Researcher: The target is a PaaI family thioesterase from Sphingobium phenoxybenzoativorans. Its sequence is: MTSRSRSYEYSVVDMSRPPLADRSGVEFFKGLQDGSIPEQPITQTVGWDIDVVEKGYLSLLFEPKDYLLHAAGLVHGGVMATLLDSAMSGAVMTTLEKGQGCTTIQLNISPVRGIRADAPRLRIEGRVVHGGRQTGVATGTIKDEEGRLYAHGSASCLIFKT

The starting design is a 69-residue minibinder: SEEEEEARLVVEGMRANARALKRRLAQLDPDSKDELEREYRRFLEEMLADVEEEIREYKEKNPGVFGSN

Here is the predicted structure of the unmutated complex.
Amino acid sequence: MTSRSRSYEYSVVDMSRPPLADRSGVEFFKGLQDGSIPEQPITQTVGWDIDVVEKGYLSLLFEPKDYLLHAAGLVHGGVMATLLDSAMSGAVMTTLEKGQGCTTIQLNISPVRGIRADAPRLRIEGRVVHGGRQTGVATGTIKDEEGRLYAHGSASCLIFKT
Amino acid sequence: SEEEEEARLVVEGMRANARALKRRLAQLDPDSKDELEREYRRFLEEMLADVEEEIREYKEKNPGVFGSN
């Protein structure tokens, strides 16, 4: 029997300061990307990098890891959901101004292809399809560099002032 | 078409938000004497009205998908 161990550090969330309290959503994600804002603990646990940040769009880069597999040897569907939610709700957040926030109300994912631990690096894209006053709706995909689709999804987010 | 499917996805998302707000409202005591709870209820009611108006506006902008009603 072979076992492995993993240790890592994560940032403790400052519960007194909402992410967009003094910055826009685009500024928040760019700050995460350039290191001026501490990385989110969920990102440090699952492991992804921010790729592209634009208003209404967010992409992430993910390298599969063997500590994210389920018993049948594929990346767990909940990890795919975490990646898609992060890209899609993040895309909604990039449309927000300071003093706003959003929360995912409904998340739908459709796995299409299993992710093996030796799969190539994946890109998770989130794109806003509706940016309303109280509702953001986004779609998302998980693909590799050759364009193979691994999953797709949608999210609806409630938008509010903090 | 893809455009029609996207439009239906958007309306479905708005309806999910409206349902979540309605569920939250149903959990509140309509006869509460707590001033904070009464303000929170009013806030939720305003958000729900806004979401429902967004749905009507979106459907009006997409009559080929949702008809003229």
């Amino acid at each position: 029997m072979t076992s492995r161990s993993r240790s890592y550090e994560y940032s403790v969330v400052d519960m007194s300061r909402p992410p967009l309290a003094d910055r826009s959503g685009v500024e928040f994600f760019k700050g995460l990307q350039d290191g001026s804002i501490p990385e989110q603990p969920i990102t440090q646990t699952v492991g992804w990098d921010i790729d592209v940040v634009e208003k209404g769009y967010l992409s992430l880069l993910f390298e599969p890891k063997d500590y994210l597999l389920h018993a049948a040897g594929l990346v767990h569907g909940g990890v795919m959901a975490t990646l898609l939610d992060s890209a899609m709700s993040g895309a909604v957040m990039t449309t927000l101004e300071k003093g706003q926030g959003c929360t995912t109300i409904q998340l739908n994912i459709s796995p299409v292809r299993g992710i093996r631990a030796d799969a190539p690096r994946l890109r998770i894209e989130g794109r806003v399809v509706h940016g309303g006053r109280q509702t953001g709706v986004a779609t998302g995909t998980i693909k590799d560099e050759e364009g193979r689709l691994y999953a797709h999804g949608s999210a609806s987010c409630l938008i509010f002032k903090t | 078409s893809e455009e029609e499917e996207e439009a239906r996805l958007v309306v479905e998302g708005m309806r999910a938000n409206a349902r979540a707000l309605k569920r939250r409202l149903a959990q509140l005591d309509p006869d509460s004497k707590d001033e904070l709870e009464r303000e929170y209820r009013r806030f939720l009611e305003e958000m729900l009205a806004d979401v429902e108006e967004e749905i009507r506006e979106y459907k009006e902008k997409n009559p080929g998908v949702f008809g003229s009603n």

What is the site like?

Modeller: It is a patch of the target's beta strands with an adjoining loop. None of these binders has been made or tested, so every structure and outcome here is computed. The starting design, our first template, has no reliable placement on the target.

Researcher: Then L9, in the binder's first helix, has no contacts we can assign. Is the L9->N variant predicted to bind more strongly?

Modeller: No, it appears to bind more weakly, and its placement is still uncertain. Losing a hydrophobic side chain may matter, but no contacts confirm that.

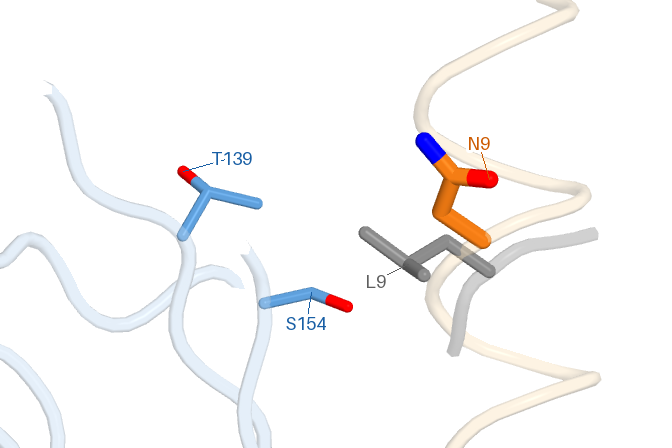
L9->N near target T139 and S154, with the old side chain gray, the new one orange and target residues blue. Throughout, dashed lines are the polar contacts of just the one model drawn; the text goes by what most predictions agree on, which may be fewer bonds.

Researcher: E57, in the binder's second helix, also has no known partner. If the E57->Y variant were built, would it be expected to beat the template?

Modeller: Probably not; it would fall short. An aromatic ring replaces a negative charge, but with the binder still unplaced, the cause is unclear.

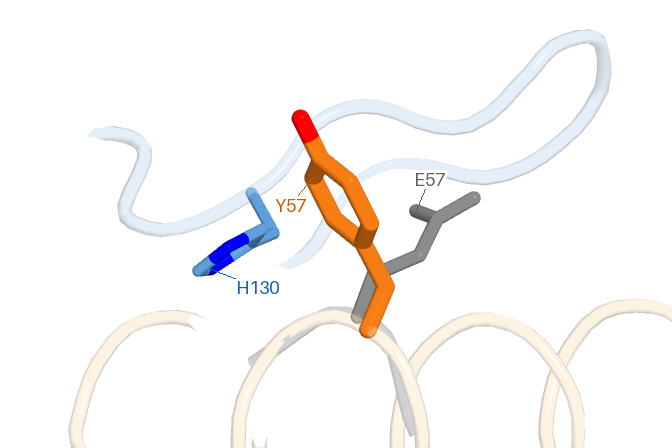
E57->Y near target H130, with the old binder overlaid on the new pose.

Researcher: Tell me if E12->K, reversing a first-helix charge with no assigned contacts, compromises predicted binding.

Modeller: No, predicted binding is about the same. The charge reversal brings no definite binding mode, and the template keeps E12.

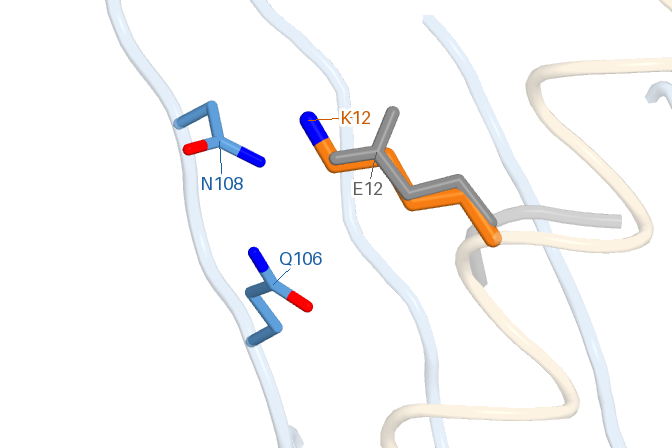
E12->K beside target Q106 and N108.

Researcher: What is the expected effect of D50->H? This second-helix aspartate has no established contacts either.

Modeller: It is expected to diminish binding. Histidine is bulkier and mostly uncharged, but the position of the binder remains too uncertain to blame either property.

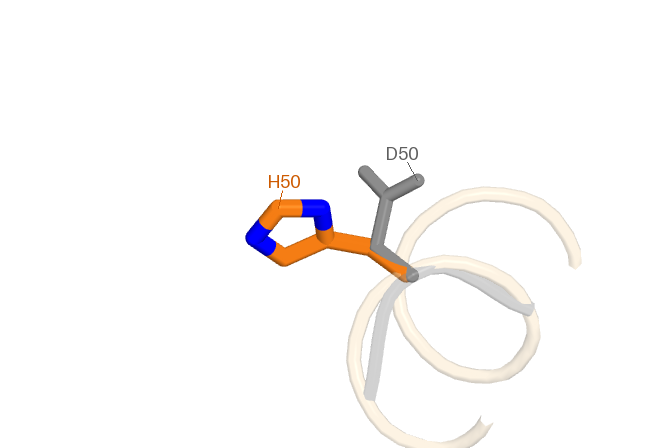
D50->H, with the old binder overlaid on the new pose and no target residue close enough to draw.

Researcher: Back to L9, still without a known partner. Is the L9->R variant predicted to be the better binder?

Modeller: No, it is predicted to be worse, again with no settled placement. Both a neutral polar residue and a charged one trail leucine, which suggests a preference for hydrophobic character.

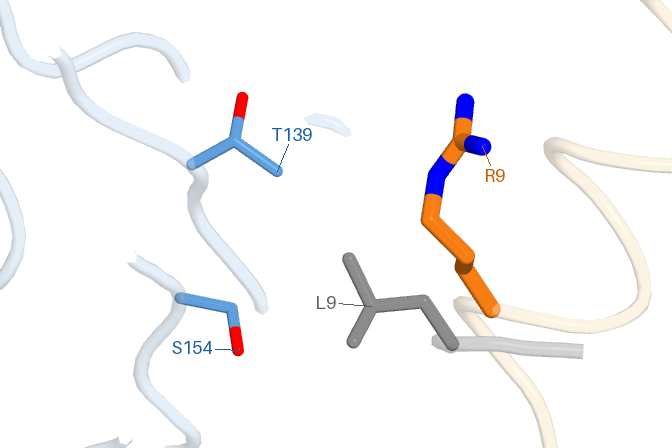
L9->R near target T139 and S154.

Researcher: Its neighbor V10 has no assigned contacts. Is modelled binding enhanced by V10->T?

Modeller: No, it is essentially unaltered. Threonine keeps valine's branched shape while trading a methyl for a hydroxyl, and no dependable interface emerges. V10 stays.

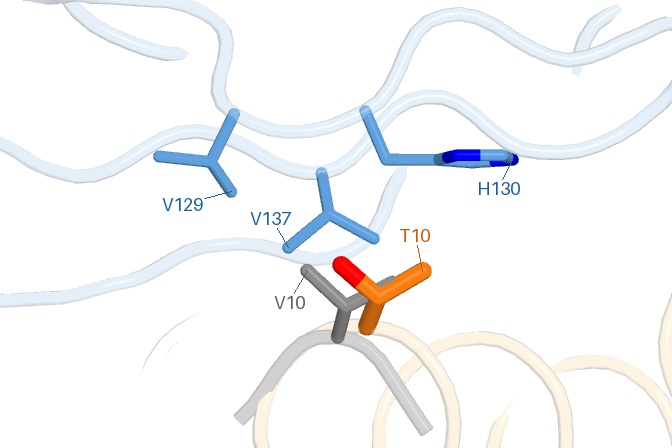
V10->T with target V129, H130 and V137.

Researcher: D50->G removes that aspartate's side chain, whose surroundings remain unknown. Is this variant predicted to bind more strongly?

Modeller: Yes, it appears to, and it becomes the template. The binder now has a defined placement, with G50 just grazing Q134 in the target's loop. Glycine usually destabilizes a helix, but here it may let the helix approach the loop. A need for room would also fit the histidine result.

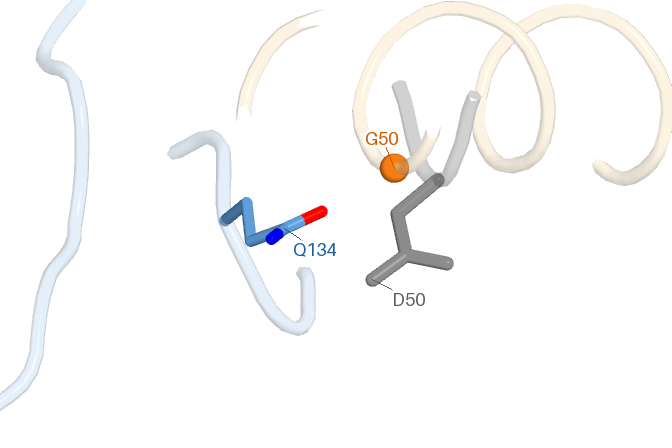
D50->G beside target Q134.

Researcher: In this template, G13 of the first helix hydrogen bonds through its backbone to target S156. Would a G13->A variant be expected to beat it?

Modeller: Probably not; it would fall short. A13 rests against target V137, but the hydrogen bond is gone. Even a methyl group may hold the helix too far from the strands, so G13 stays.

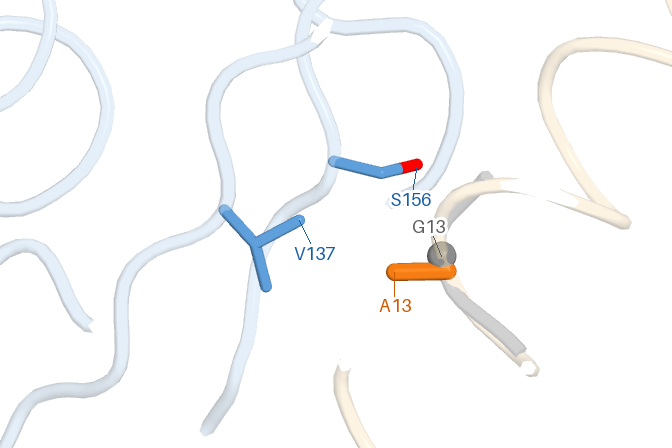
G13->A with target V137 and S156.

Researcher: A turn along, binder N17 lies against target I105 and hydrogen bonds to T135, S156 and the backbone of C157. Tell me if N17->S compromises modelled binding.

Modeller: It doesn't; it strengthens it in the prediction, and S17 joins the template. Serine gives up those contacts and touches target L158. Elsewhere, binder A20 meets target I105 and binder V51 meets target T135, while binder Y58 leaves target H130. The helices seem to settle differently, and asparagine's polar amide may have been a poor match for this partly hydrophobic spot despite its hydrogen bonds.

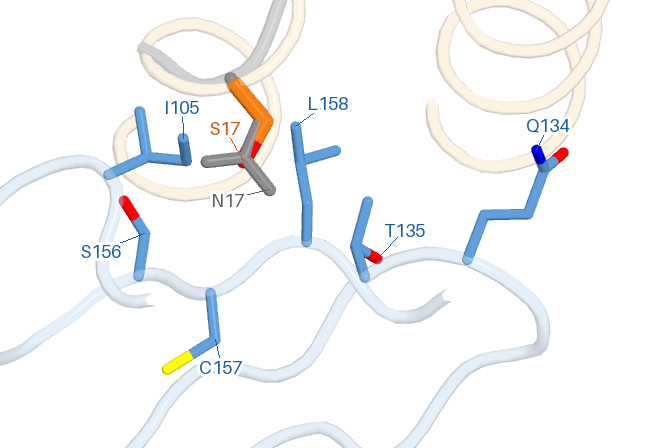
N17->S among target I105, Q134, T135, S156, C157 and L158.

Researcher: E54, in the second helix, nestles against target G132, R133 and Q134. It hydrogen bonds to the backbone of R133, Q134 and T135, and to the T135 side chain. What effect is expected from E54->D?

Modeller: It is expected to diminish binding sharply, and the binder loses its defined placement. Aspartate keeps the charge but is one carbon shorter, so it probably cannot reach the loop's hydrogen bond donors together. E54 stays.

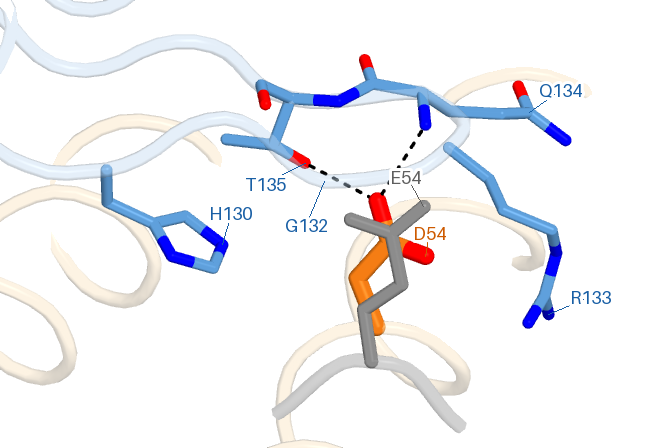
E54->D with target H130, G132, R133, Q134 and T135.

Researcher: F43, also in the second helix, makes no lasting contact with the target. Is the F43->M variant predicted to be the better binder?

Modeller: Yes, it is predicted to be better, and M43 is carried forward. Methionine makes no consistent target contact either, so the interface doesn't explain the gain. A flexible side chain might alter how the binder's helices fit together, but that is a guess.

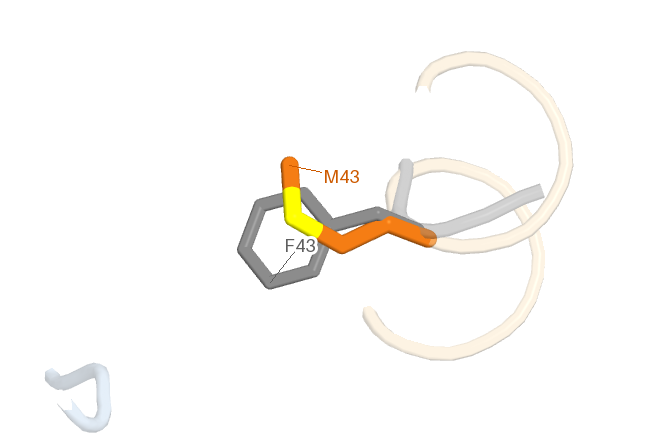
F43->M, with no target residue near enough to draw.

Researcher: Binder S17 touches target L158. Is predicted binding enhanced by S17->E?

Modeller: No, it is greatly diminished, and the variant has no trustworthy placement. Glutamate would probably bury a charge near target I105 and L158 with nothing to balance it. The template keeps serine.

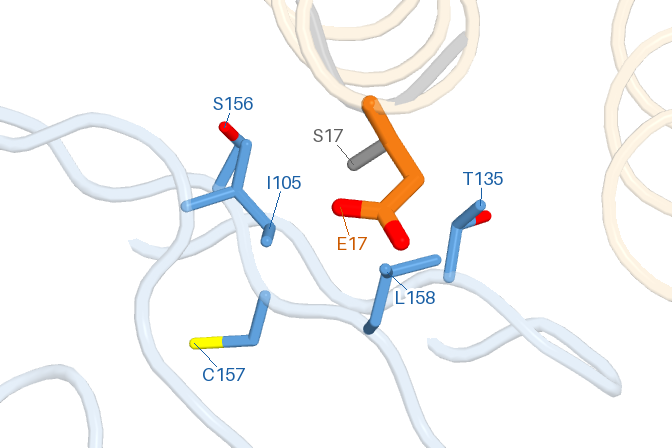
S17->E overlaid on the earlier design's pose, with target I105, T135, S156, C157 and L158.

Researcher: Binder G50 now brushes target R133 and Q134. Is the G50->L variant predicted to bind more strongly?

Modeller: No, it appears to bind far more weakly, and its placement becomes uncertain. Leucine likely crowds the loop. With acidic, aromatic and aliphatic side chains all trailing glycine, space looks like the requirement.

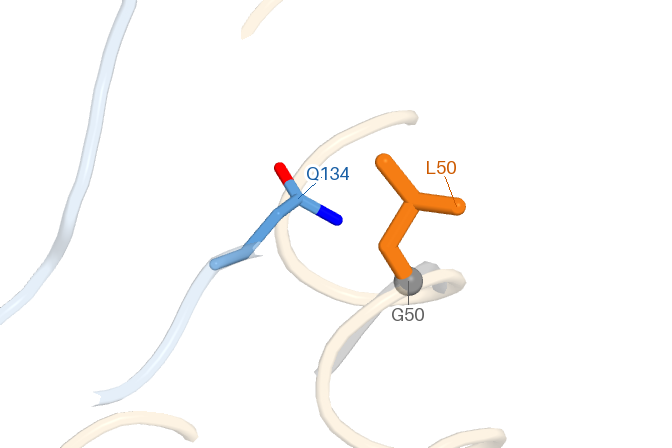
G50->L overlaid on the earlier design's pose, beside target Q134.

Researcher: Binder E57 forms a salt bridge with target R133 in this template. If the E57->D variant were built, would it be expected to come out ahead?

Modeller: Probably not; it would fall short. D57 has no persistent target contact, presumably because its carboxylate cannot reach the arginine. The earlier tyrosine could not have supplied that charge, although that variant had no clear placement.

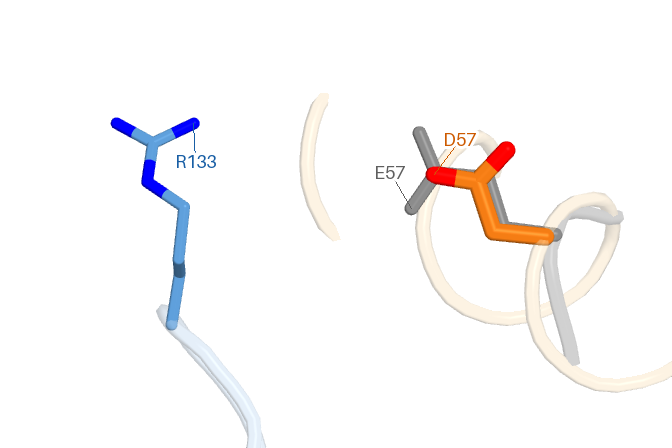
E57->D with target R133.

Researcher: E54 still lies along target G132 to Q134, hydrogen bonded to the loop and T135. Tell me if E54->Y compromises predicted binding.

Modeller: Yes, predicted binding is compromised. The binder adopts a different pose, with Y54 against target V129 and the loop hydrogen bonds gone. Taken with the aspartate result, this suggests the loop needs both glutamate's carboxylate and its length.

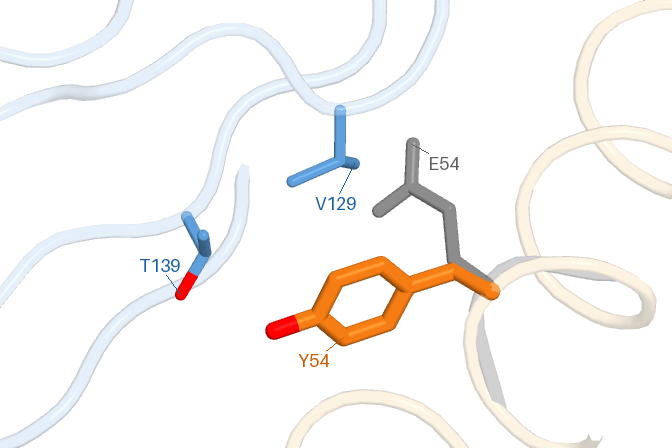
E54->Y with target V129 and T139, and the old binder overlaid on the new pose.

Researcher: Binder S17 still has only target L158 as a partner. What is the expected effect of S17->I?

Modeller: It is expected to enhance binding, and I17 enters the template. Isoleucine fits against target I105, T135, S156, C157 and L158. Binder M47 gains a backbone hydrogen bond with target Q134, while binder L21 leaves target L158 and E54 loses its bond to the T135 backbone. This spot seems to favor hydrophobic filling: small serine does better than the more polar asparagine, charged glutamate does badly, and isoleucine occupies the space without burying polar atoms.

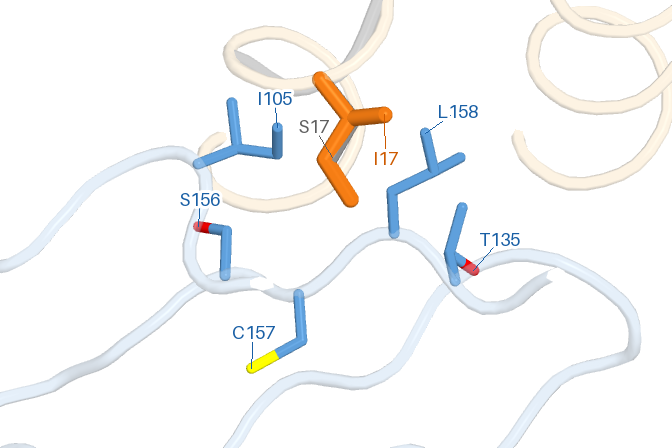
S17->I among target I105, T135, S156, C157 and L158.

Researcher: Which design is best overall?

Modeller: The one carrying D50->G, F43->M and isoleucine in place of the original N17. It has a confidently modelled interface and is predicted to bind far better than the start. Its sequence is: SEEEEEARLVVEGMRAIARALKRRLAQLDPDSKDELEREYRRMLEEMLAGVEEEIREYKEKNPGVFGSN

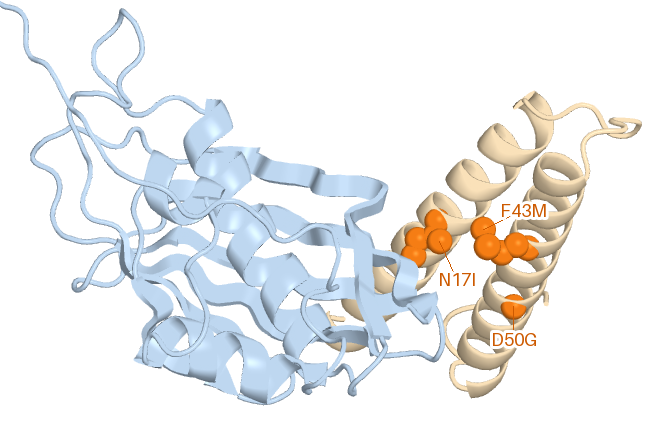
The final complex, with the target pale blue, the binder pale orange and side chains that differ from the start as orange spheres.

Researcher: What does this target want from a binder?

Modeller: On the strands, the predictions favor a close-lying first helix with hydrophobic side chains. Binder I17 fills the patch between target I105 and L158, and G13 allows a backbone hydrogen bond to target S156. Binder L9 lies on target T139 and S154, which may explain its advantage over polar replacements. Binder V10 covers target V129 and H130, though threonine was comparable before the binder had a clear placement. Binder E6, M14 and A16 add contacts but were never varied.

At the loop, the predictions favor two full-length glutamates on the second helix: E54 for hydrogen bonds to the target's R133 and Q134 backbone and T135 side chain, and E57 for the salt bridge with R133. Glycine at binder position 50 appears to leave room, while M47 and V51, also unvaried, touch target L158 and T135 respectively. Methionine is favored at 43 for unclear reasons.

They argue against added bulk at binder positions 13 and 50, asparagine or arginine at 9, a negative charge at 17, and shortening either glutamate or exchanging it for tyrosine.